# Fitting an antibody Fv to a charged surface of a YlxR family protein

A surface that mixes charged and nonpolar side chains makes two demands of a binder: it must cover the nonpolar groups, and it must compensate any charge that it strips of water. The site on this bacterial YlxR family protein poses both problems. A helix rich in glutamate and arginine lies beside strands and loops where leucine, phenylalanine and proline mingle with lysine and aspartate.

Target sequence: MLENYKKIERLCIVCRKKKSKGDLIRITRTPDGLVKIDLFKKLPGRGAYICSTIDCISKLKREDSLAYALKTKINREQFAEIKRELESLLERGDVKGESL

Starting antibody Fv: VH: QVQLVESGAEVKKPGSSVKVSCKASGGSLNYYFISWVRQAPGRGLEWMGRFFPIYGMANYAQNFPGRVTITADKSTSTVYMELRSLTSDDTAVYYCARDDYVRGLDVWGQGTMVTVSS VL: AIRMTQSPSTLSASVGDRVTITCRASQTIKRLLAWYQQKPGKAPKLLIYDASRLQSGVPSRFSGSGSGTEFTLTISSLQPDDFATYYCQQYRFPPPYTFGQGTRLEIK

Computed backbone of the complex, before any changes:
Amino acid sequence: MLENYKKIERLCIVCRKKKSKGDLIRITRTPDGLVKIDLFKKLPGRGAYICSTIDCISKLKREDSLAYALKTKINREQFAEIKRELESLLERGDVKGESL
Amino acid sequence: QVQLVESGAEVKKPGSSVKVSCKASGGSLNYYFISWVRQAPGRGLEWMGRFFPIYGMANYAQNFPGRVTITADKSTSTVYMELRSLTSDDTAVYYCARDDYVRGLDVWGQGTMVTVSS
Amino acid sequence: AIRMTQSPSTLSASVGDRVTITCRASQTIKRLLAWYQQKPGKAPKLLIYDASRLQSGVPSRFSGSGSGTEFTLTISSLQPDDFATYYCQQYRFPPPYTFGQGTRLEIK
């Protein structure tokens, strides 16, 4: 399963370029309406993908990027938390999830 | 926000089993790993295992071979840890914790005291 | 399993002091290290994740650093509320995710 992520491409919601799914961070809206980072790319629901780069993460917008892509409202506190988590993953340098 | 509430204290005899529950309020556990950590009186923290409710996936520490089972009821957002073949060495407080892979164990239950005595 | 060793086991300090607690891993854990604070009779509380990221609501006098095998938790100016036991934990896949043995921070 995880090796197939490198063959599959998705559009980054910020820079709008196609990248290998394995090089992108997935943010999901679960069926229950939870918006969270899906590091392992295993969670159900609508997905949005972003490059693990300073350029894309710094330019991520709450409404025009993330809420639009997930087709749901995202309040400022939720967005700030997600952005902080993305910054942590960038510093860590590992966008691939561990094997489940 | 999210709070984890564990079941009440238990007193058990050697050779029996205990099953501790962990229920979320203010959110759901279904989309997170849930870890169980125990602490014997006066001792440090010991990771026991984790469970991912949405897919039923588990990982267990090697020092509990075949004795620990972690399960969940997704409809009630409740996770259970069962420890079998109890000895007095299993006397400890048992914590559940939400395992946010990015942040480690970011939300903890209040702990469940399990006392094993004859 | 990755062994985590904390030092010191006990640390005595006064309010206002700068204190440093170290944590050493038996093999590299990159930056996958968390610090927890625990007070008697209470559950642990997450302070630091990813070696250096401060958890929401944690005072800025707490900081973490390190990568690979050597990590530190620093309290820049000790407050009365900071007297507690501190644990590091590695969470690098694959599990188990092991804890250090703890450091008890005492007043004076």
């Amino acid at each position: 399963m995880l090796e197939n992520y490198k063959k599959i491409e998705r559009l980054c919601i910020v820079c709008r370029k196609k990248k290998s799914k394995g090089d992108l961070i997935r943010i999901t809206r679960t069926p229950d309406g939870l918006v969270k980072i899906d590091l392992f790319k295993k969670l159900p629901g609508r997905g949005a993908y972003i490059c693990s780069t300073i350029d894309c993460i710094s330019k991520l917008k709450r409404e025009d990027s993330l809420a639009y892509a997930l087709k749901t409202k995202i309040n400022r506190e939720q967005f700030a938390e997600i952005k902080r988590e993305l910054e942590s993953l960038l510093e860590r340098g590992d966008v691939k999830g561990e094997s489940l | 926000q999210v709070q984890l509430v564990e079941s009440g204290a238990e007193v058990k005899k050697p050779g029996s089993s205990v099953k501790v529950s962990c229920k979320a309020s203010g959110g759901s556990l279904n989309y997170y790993f849930i870890s169980w950590v125990r602490q014997a009186p006066g001792r440090g923290l010991e990771w026991m295992g984790r469970f991912f409710p949405i897919y039923g996936m588990a990982n267990y520490a090697q020092n509990f071979p075949g004795r620990v089972t972690i399960t969940a009821d997704k409809s009630t957002s409740t996770v259970y840890m069962e420890l079998r073949s109890l000895t007095s060495d299993d006397t400890a407080v048992y914590y559940c914790a939400r395992d946010d892979y990015v942040r480690g164990l970011d939300v903890w239950g209040q702990g469940t005291m399990v006392t094993v005595s004859s | 399993a990755i062994r985590m060793t904390q030092s010191p086991s006990t640390l005595s300090a006064s309010v206002g002091d700068r204190v440093t607690i170290t944590c050493r891993a038996s093999q590299t854990i990159k930056r996958l290290l968390a610090w927890y604070q625990q007070k008697p009779g209470k559950a642990p509380k997450l302070l630091i994740y990813d070696a250096s990221r401060l958890q929401s609501g944690v005072p800025s006098r707490f900081s973490g650093s390190g990568s690979g095998t050597e990590f530190t938790l620093t309290i820049s100016s000790l407050q009365p509320d900071d007297f507690a036991t501190y644990y590091c934990q590695q969470y690098r896949f694959p599990p188990p995710y092991t804890f250090g043995q703890g450091t008890r921070l005492e007043i004076k």

All structures and binding changes described here are a computational model's predictions, not experimental observations. HC and LC denote the binder's heavy and light chains, and numbering is sequential along each chain. At the start, the first two HC binding loops cover the target's strands and loops, while CDR-H3 and the LC face the helix and its tail. Each mutant is made from the best design so far and compared with it.

## HC D100E

HC D100, in CDR-H3, sits close to the like charge of target E85. Versus the starting design, D100E is predicted to bind better, and it is carried forward.

The glutamate remains near E85, so local contacts do not explain the gain. Elsewhere, the HC Y31 backbone gains a hydrogen bond to target K36, and HC Y55 trades its bond to the target K42 backbone for one to target D38.

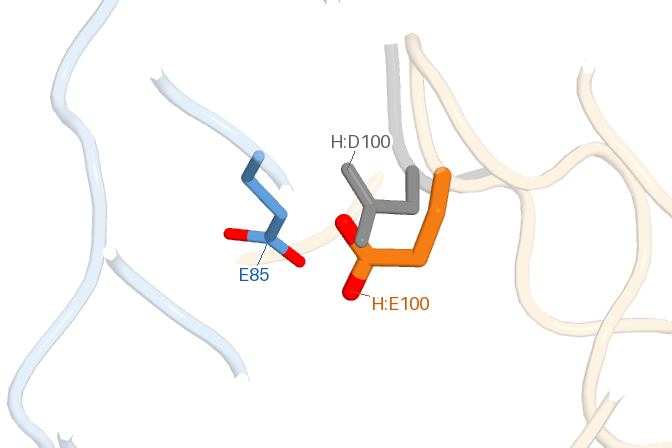
HC D100E beside target E85, with the old side chain gray, the new one orange and target residues blue. These views use one predicted model apiece and draw its polar contacts as dashes; the description keeps to bonds found in a majority of the models.

## LC Y49K

LC Y49, a framework residue, only grazes target R84. With Y49K, the modelled complex seems far more loosely bound, and the tyrosine stays.

No reliable pose emerges. A positive charge near R84 may be unfavorable, or the ring may be needed to support neighboring binder loops.

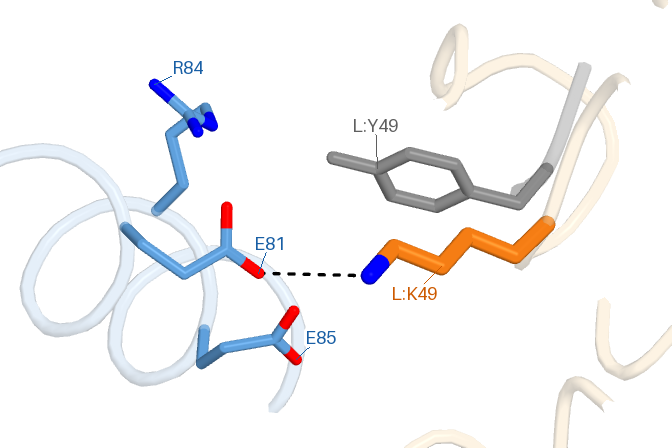
LC Y49K with target E81, R84 and E85.

## HC R103D

HC R103, in CDR-H3, rests against target E81 and forms salt bridges with both E81 and E85. Predicted binding goes down sharply with R103D, which is discarded.

The mutant cannot be placed on the target with confidence. Reversing the charge probably turns attraction to this acidic stretch of helix into repulsion.

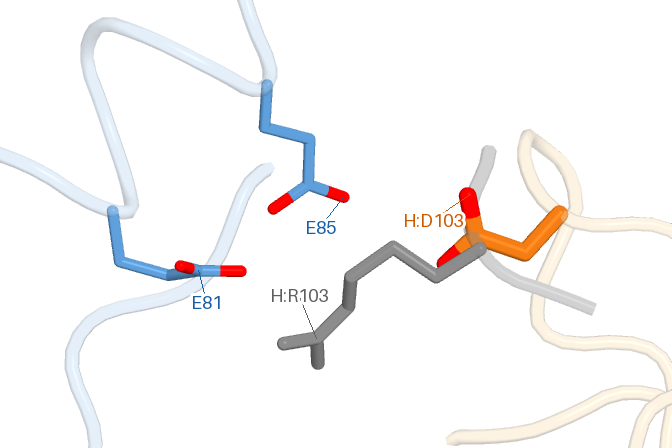
HC R103D with target E81 and E85.

## LC R92I

LC R92, in CDR-L3, has no lasting contact with the target. Versus the best design so far, R92I is predicted to bind about equally well, and it is not adopted.

Isoleucine finds no steady partner either, which plausibly explains why removing the charge matters little here.

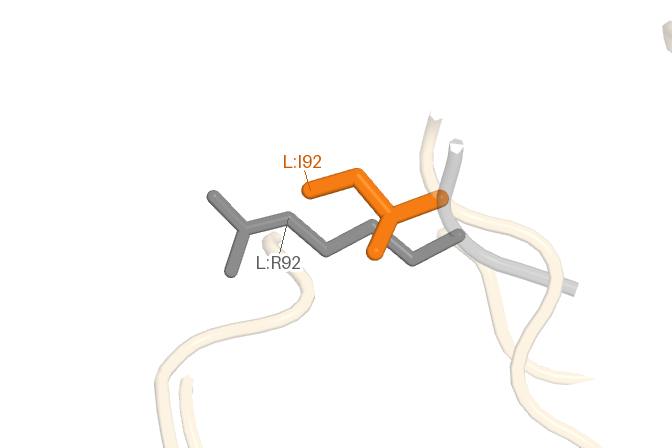
LC R92I, with no target residue near enough to be drawn.

## HC Y31F

HC Y31, in CDR-H1, lies against target T30, D32, L34 and P44. It hydrogen-bonds to D32 and, through its backbone, to target K36. With Y31F, the modelled complex seems much more loosely bound, and the change is rejected.

The mutant's pose is uncertain. Phenylalanine keeps the ring but lacks the hydroxyl, which suggests that a polar tip matters beside the target's aspartate.

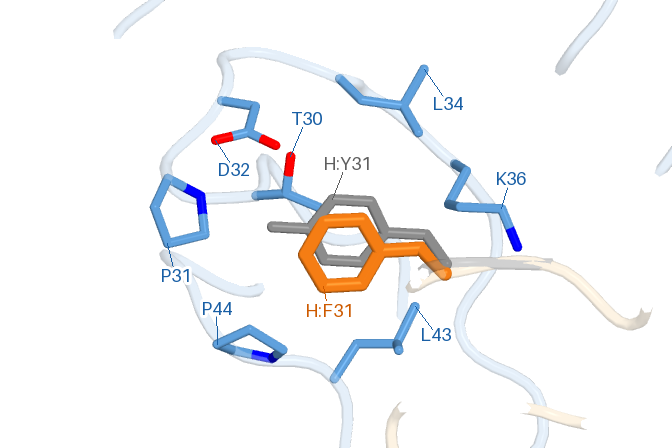
HC Y31F laid onto the earlier design's pose, with target residues including T30, D32, L34, K36 and P44.

## HC Y55F

HC Y55, in CDR-H2, hydrogen-bonds to target D38 and nestles against target F40, K42 and L43. Predicted binding goes down with Y55F, so tyrosine is retained.

Phenylalanine holds no steady contact and the pose shifts, with HC I54 leaving target L43 and HC M57 leaving target F40. The hydroxyl probably anchors the ring against this loop.

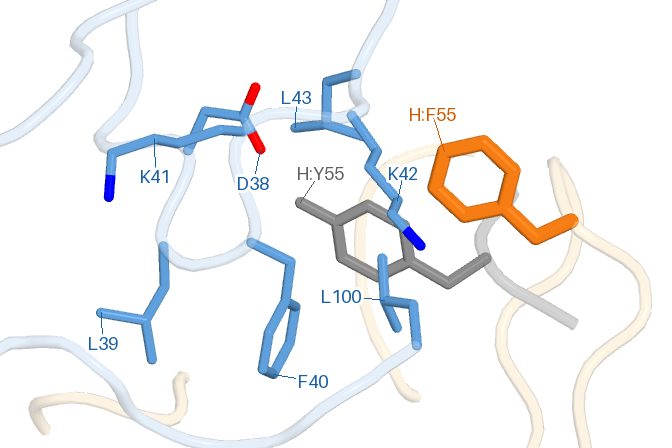
HC Y55F with target residues including D38, F40, K42 and L43.

## HC Y31L

HC Y31 still covers target T30, D32, L34 and P44, with hydrogen bonds to target D32 and K36. Versus the best design so far, Y31L is predicted to bind far worse, and it is dropped.

No dependable pose results. Leucine offers neither ring nor hydroxyl, and together with Y31F it implies that hydrophobic bulk alone does not satisfy this partly polar patch.

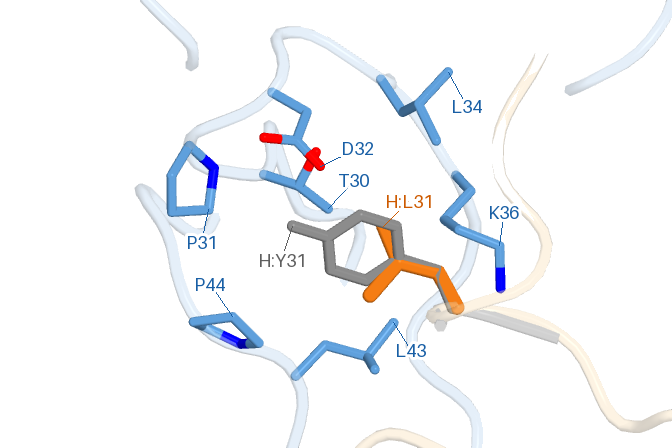
HC Y31L with target residues including T30, D32, L34, K36 and P44.

## HC Y101N

HC Y101, in CDR-H3, touches target L39, L89 and R92 and hydrogen-bonds to that arginine. With Y101N, the modelled complex seems about as tightly bound, and the tyrosine stays.

In a shifted pose, asparagine keeps contact with L39 and hydrogen-bonds to target K36, E85 and the I37 backbone. The HC V102 backbone picks up a bond to target R92. These polar contacts may offset the lost ring, so similar outcomes can conceal different interfaces.

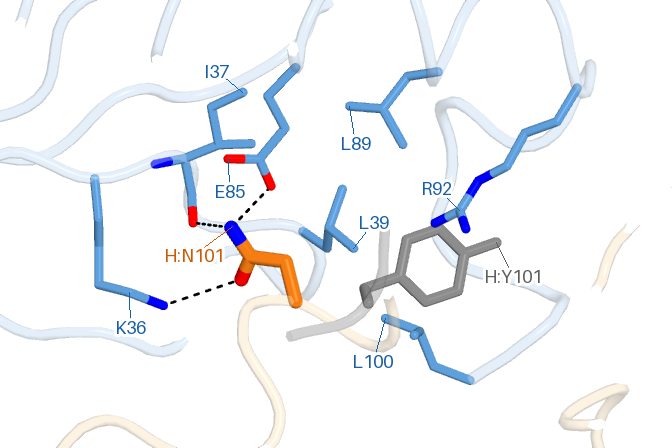
HC Y101N with target residues including K36, I37, L39, E85, L89 and R92.

## HC Y55R

HC Y55 combines its hydrogen bond to target D38 with packing against target F40, K42 and L43. Computed binding falls with Y55R, which is set aside.

Arginine touches only K42 and forms no salt bridge with D38, while HC I54 and M57 again lose contacts with this loop. A complementary charge apparently cannot replace a rigid ring with a well-placed hydroxyl.

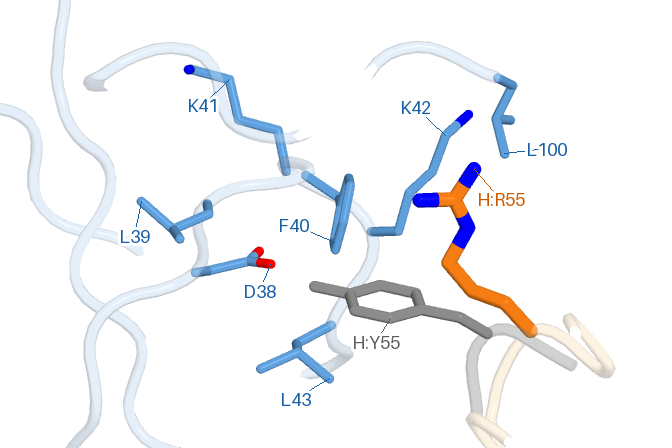
HC Y55R with target residues including D38, F40, K42 and L43.

## LC L32V

LC L32, in CDR-L1, leans on target R92. Versus the best design so far, L32V is predicted to bind better, and it is carried forward.

Valine still touches that arginine. HC Y101 exchanges its contacts with target R92 for packing and a hydrogen bond with target D94, and HC Y55 gains a bond to the target K42 backbone. The shorter side chain may give the end of the helix room to settle.

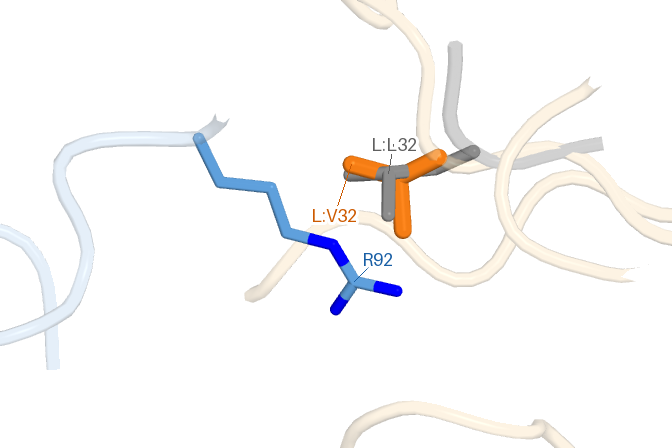
LC L32V with target R92.

## LC Y91D

LC Y91, in CDR-L3, hydrogen-bonds to target R92. With Y91D, the modelled complex seems more loosely bound, and the change is not kept.

Aspartate makes a salt bridge and a backbone hydrogen bond with that arginine. However, LC K30 loses its bond to the arginine's backbone, HC Y101 leaves target L100, and LC F93 leaves target S99. The new ion pair may not repay these losses and the cost of dehydrating a carboxylate.

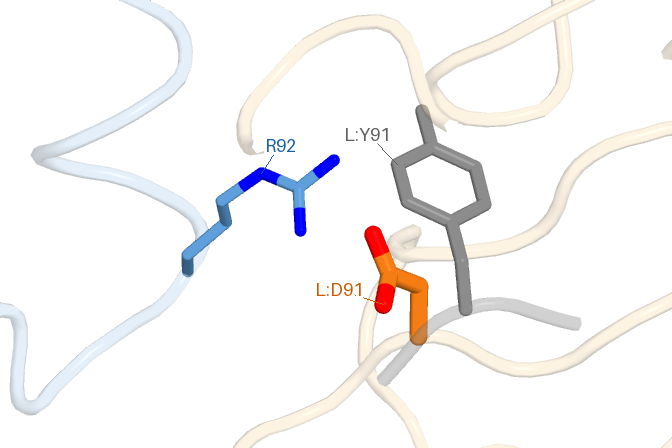
LC Y91D with target R92.

## LC V32A

LC V32 sits against target R92. Predicted binding goes up with V32A, and this mutant becomes the best design so far.

Alanine preserves the contact, and HC Y101 regains packing against the arginine, although other contacts disappear, including the hydrogen bond from LC Y91. The progression from leucine through valine to alanine suggests that space around target R92 is worth more than nonpolar bulk here.

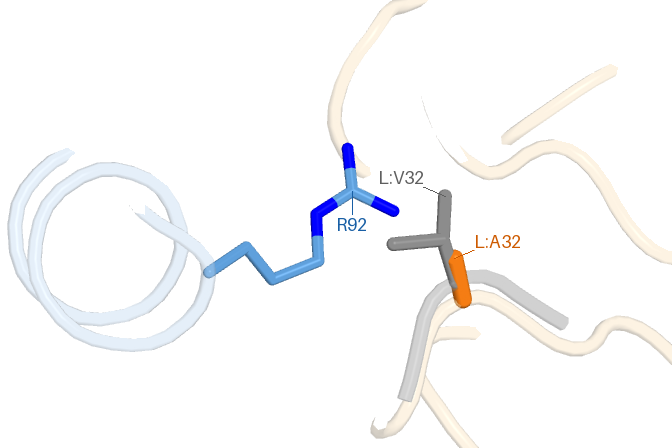
LC V32A with target R92.

## HC Y32D, HC Y55N, HC Y101R and LC A32W

Before these changes, HC Y32 in CDR-H1 touches target L34 and K36, and HC Y55 engages target D38, F40, K42 and L43. HC Y101 spans target L39, L89, R92, D94 and V95, while LC A32 meets target R92. Versus the best design so far, the combined mutant is predicted to bind far worse, and all four changes are discarded.

HC D32 forms a salt bridge with target K36, HC N55 has no stable partner, and HC R101 touches target L39 and E98. LC W32 lies against target R92 and D94, hydrogen-bonding to the latter. Losing the HC Y55 anchor and enlarging LC position 32 are plausible costs, but no single change can be blamed.

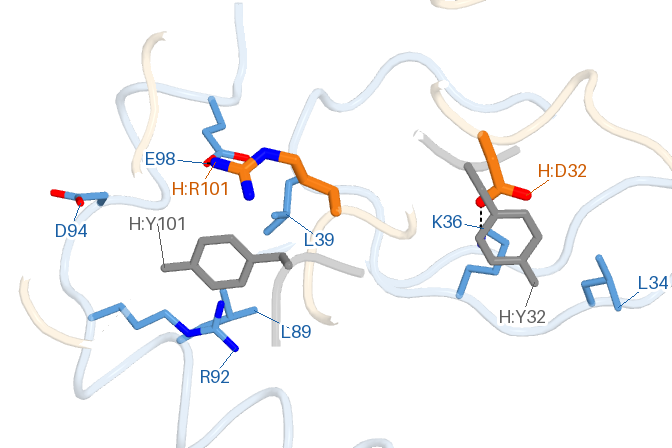
HC Y101R and HC Y32D with target residues including L34, K36, L39, R92, D94 and E98.

## LC Y49K alongside LC A32

In the design now carrying LC A32, LC Y49 still only brushes target R84. With Y49K, the modelled complex seems far more loosely bound, and tyrosine is again retained.

This time lysine forms a salt bridge with target E85. Target K36 pairs with HC E100 but loses its contacts with HC Y31 and Y32. A large predicted loss in both backgrounds suggests that the framework ring has a structural role that an ion pair cannot fill.

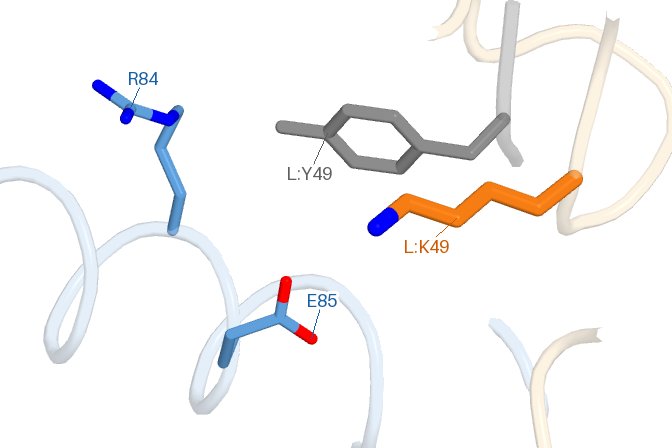
LC Y49K with target R84 and E85.

## LC Y91D alongside LC A32

LC Y91 now makes only glancing contact with target R92. Predicted binding stays roughly level with Y91D, which is not adopted.

Aspartate again forms a salt bridge with the arginine, while HC Y101 loses its packing and backbone hydrogen bond there. The change may cost less than before because the tyrosine no longer has a hydrogen bond to give up.

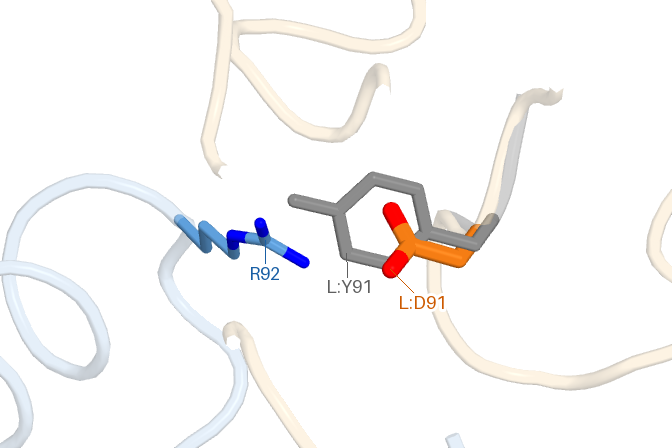
LC Y91D with target R92.

## LC R92I alongside LC A32

LC R92 now lies just within reach of target D94. Versus the best design so far, R92I is predicted to bind worse, so arginine stays.

Isoleucine makes no persistent contact, and the salt bridge between LC D50 and target R92 disappears. The binder's arginine, dispensable earlier, may now help to balance the charges around the target's acidic tail.

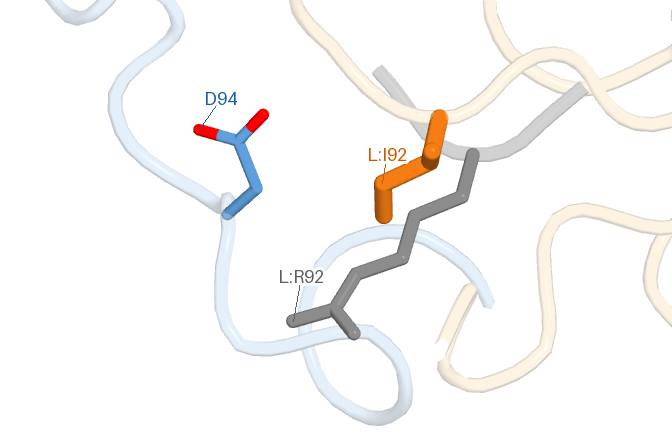
LC R92I with target D94.

## HC I34V, HC I54S, HC A58G and LC R53Y

HC I34 in CDR-H1 and HC A58 in CDR-H2 have no steady target contacts, whereas HC I54 touches target L43. LC R53, in CDR-L2, lies against the like-charged target R84. With all four changes, the modelled complex seems more tightly bound, and they are kept together.

HC V34 and G58 remain without steady partners, and HC S54 only skims L43. LC Y53 keeps the packing against R84 without the repulsion, and LC Y49 now packs against and hydrogen-bonds to that arginine. HC Y55 gains a bond to the target L39 backbone. A more hospitable setting for target R84 is an attractive explanation, but no mutant isolates it.

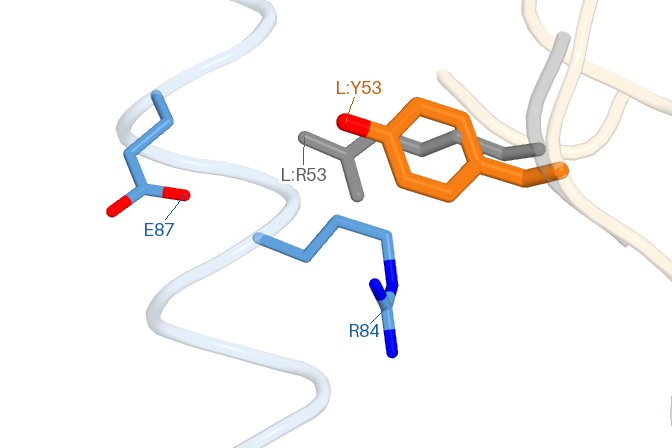
LC R53Y with target R84 and E87.

## The resulting design

This last mutant is the best design overall and is predicted to bind far better than the start. It carries HC I34V, I54S, A58G and D100E, with LC L32A and R53Y.

Final sequence: VH: QVQLVESGAEVKKPGSSVKVSCKASGGSLNYYFVSWVRQAPGRGLEWMGRFFPSYGMGNYAQNFPGRVTITADKSTSTVYMELRSLTSDDTAVYYCARDEYVRGLDVWGQGTMVTVSS VL: AIRMTQSPSTLSASVGDRVTITCRASQTIKRALAWYQQKPGKAPKLLIYDASYLQSGVPSRFSGSGSGTEFTLTISSLQPDDFATYYCQQYRFPPPYTFGQGTRLEIK

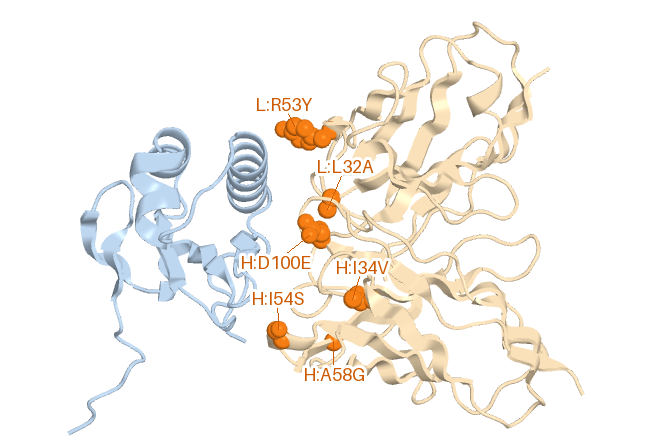
The whole final complex, with the target pale blue, the binder pale orange and side chains that differ from the start as orange spheres.

## What this target wants from a binder

Over the target's strands and loops, the predictions favor tyrosines that combine a flat packing surface with a polar tip. HC Y31 covers target T30, D32, L34 and P44, although its hydrogen bond to D32 is absent from the final model. HC Y55 bonds to target D38 and lies along F40, K42 and L43. Every replacement tried at either position lowers predicted binding.

Along the helix, the predictions favor a positive HC R103 facing target E81, and tyrosine at LC 49 beside target R84. LC Y53 also appears to suit that arginine, although it is tested only in combination. Target R92 is best accommodated by a small residue at LC 32, with LC D50 supplying the countercharge. HC Y101 packs broadly nearby, yet asparagine does about as well in an earlier background. Glutamate is preferred to aspartate at HC 100 for unclear reasons, and LC R92 is worth keeping once it approaches target D94.

The predictions argue against removing the HC 31 and 55 hydroxyls, reversing the charge at HC 103 or crowding LC 32. They also discourage trading a tyrosine for a salt bridge, since the new ion pairs at LC 49 and LC 91 never improve computed binding.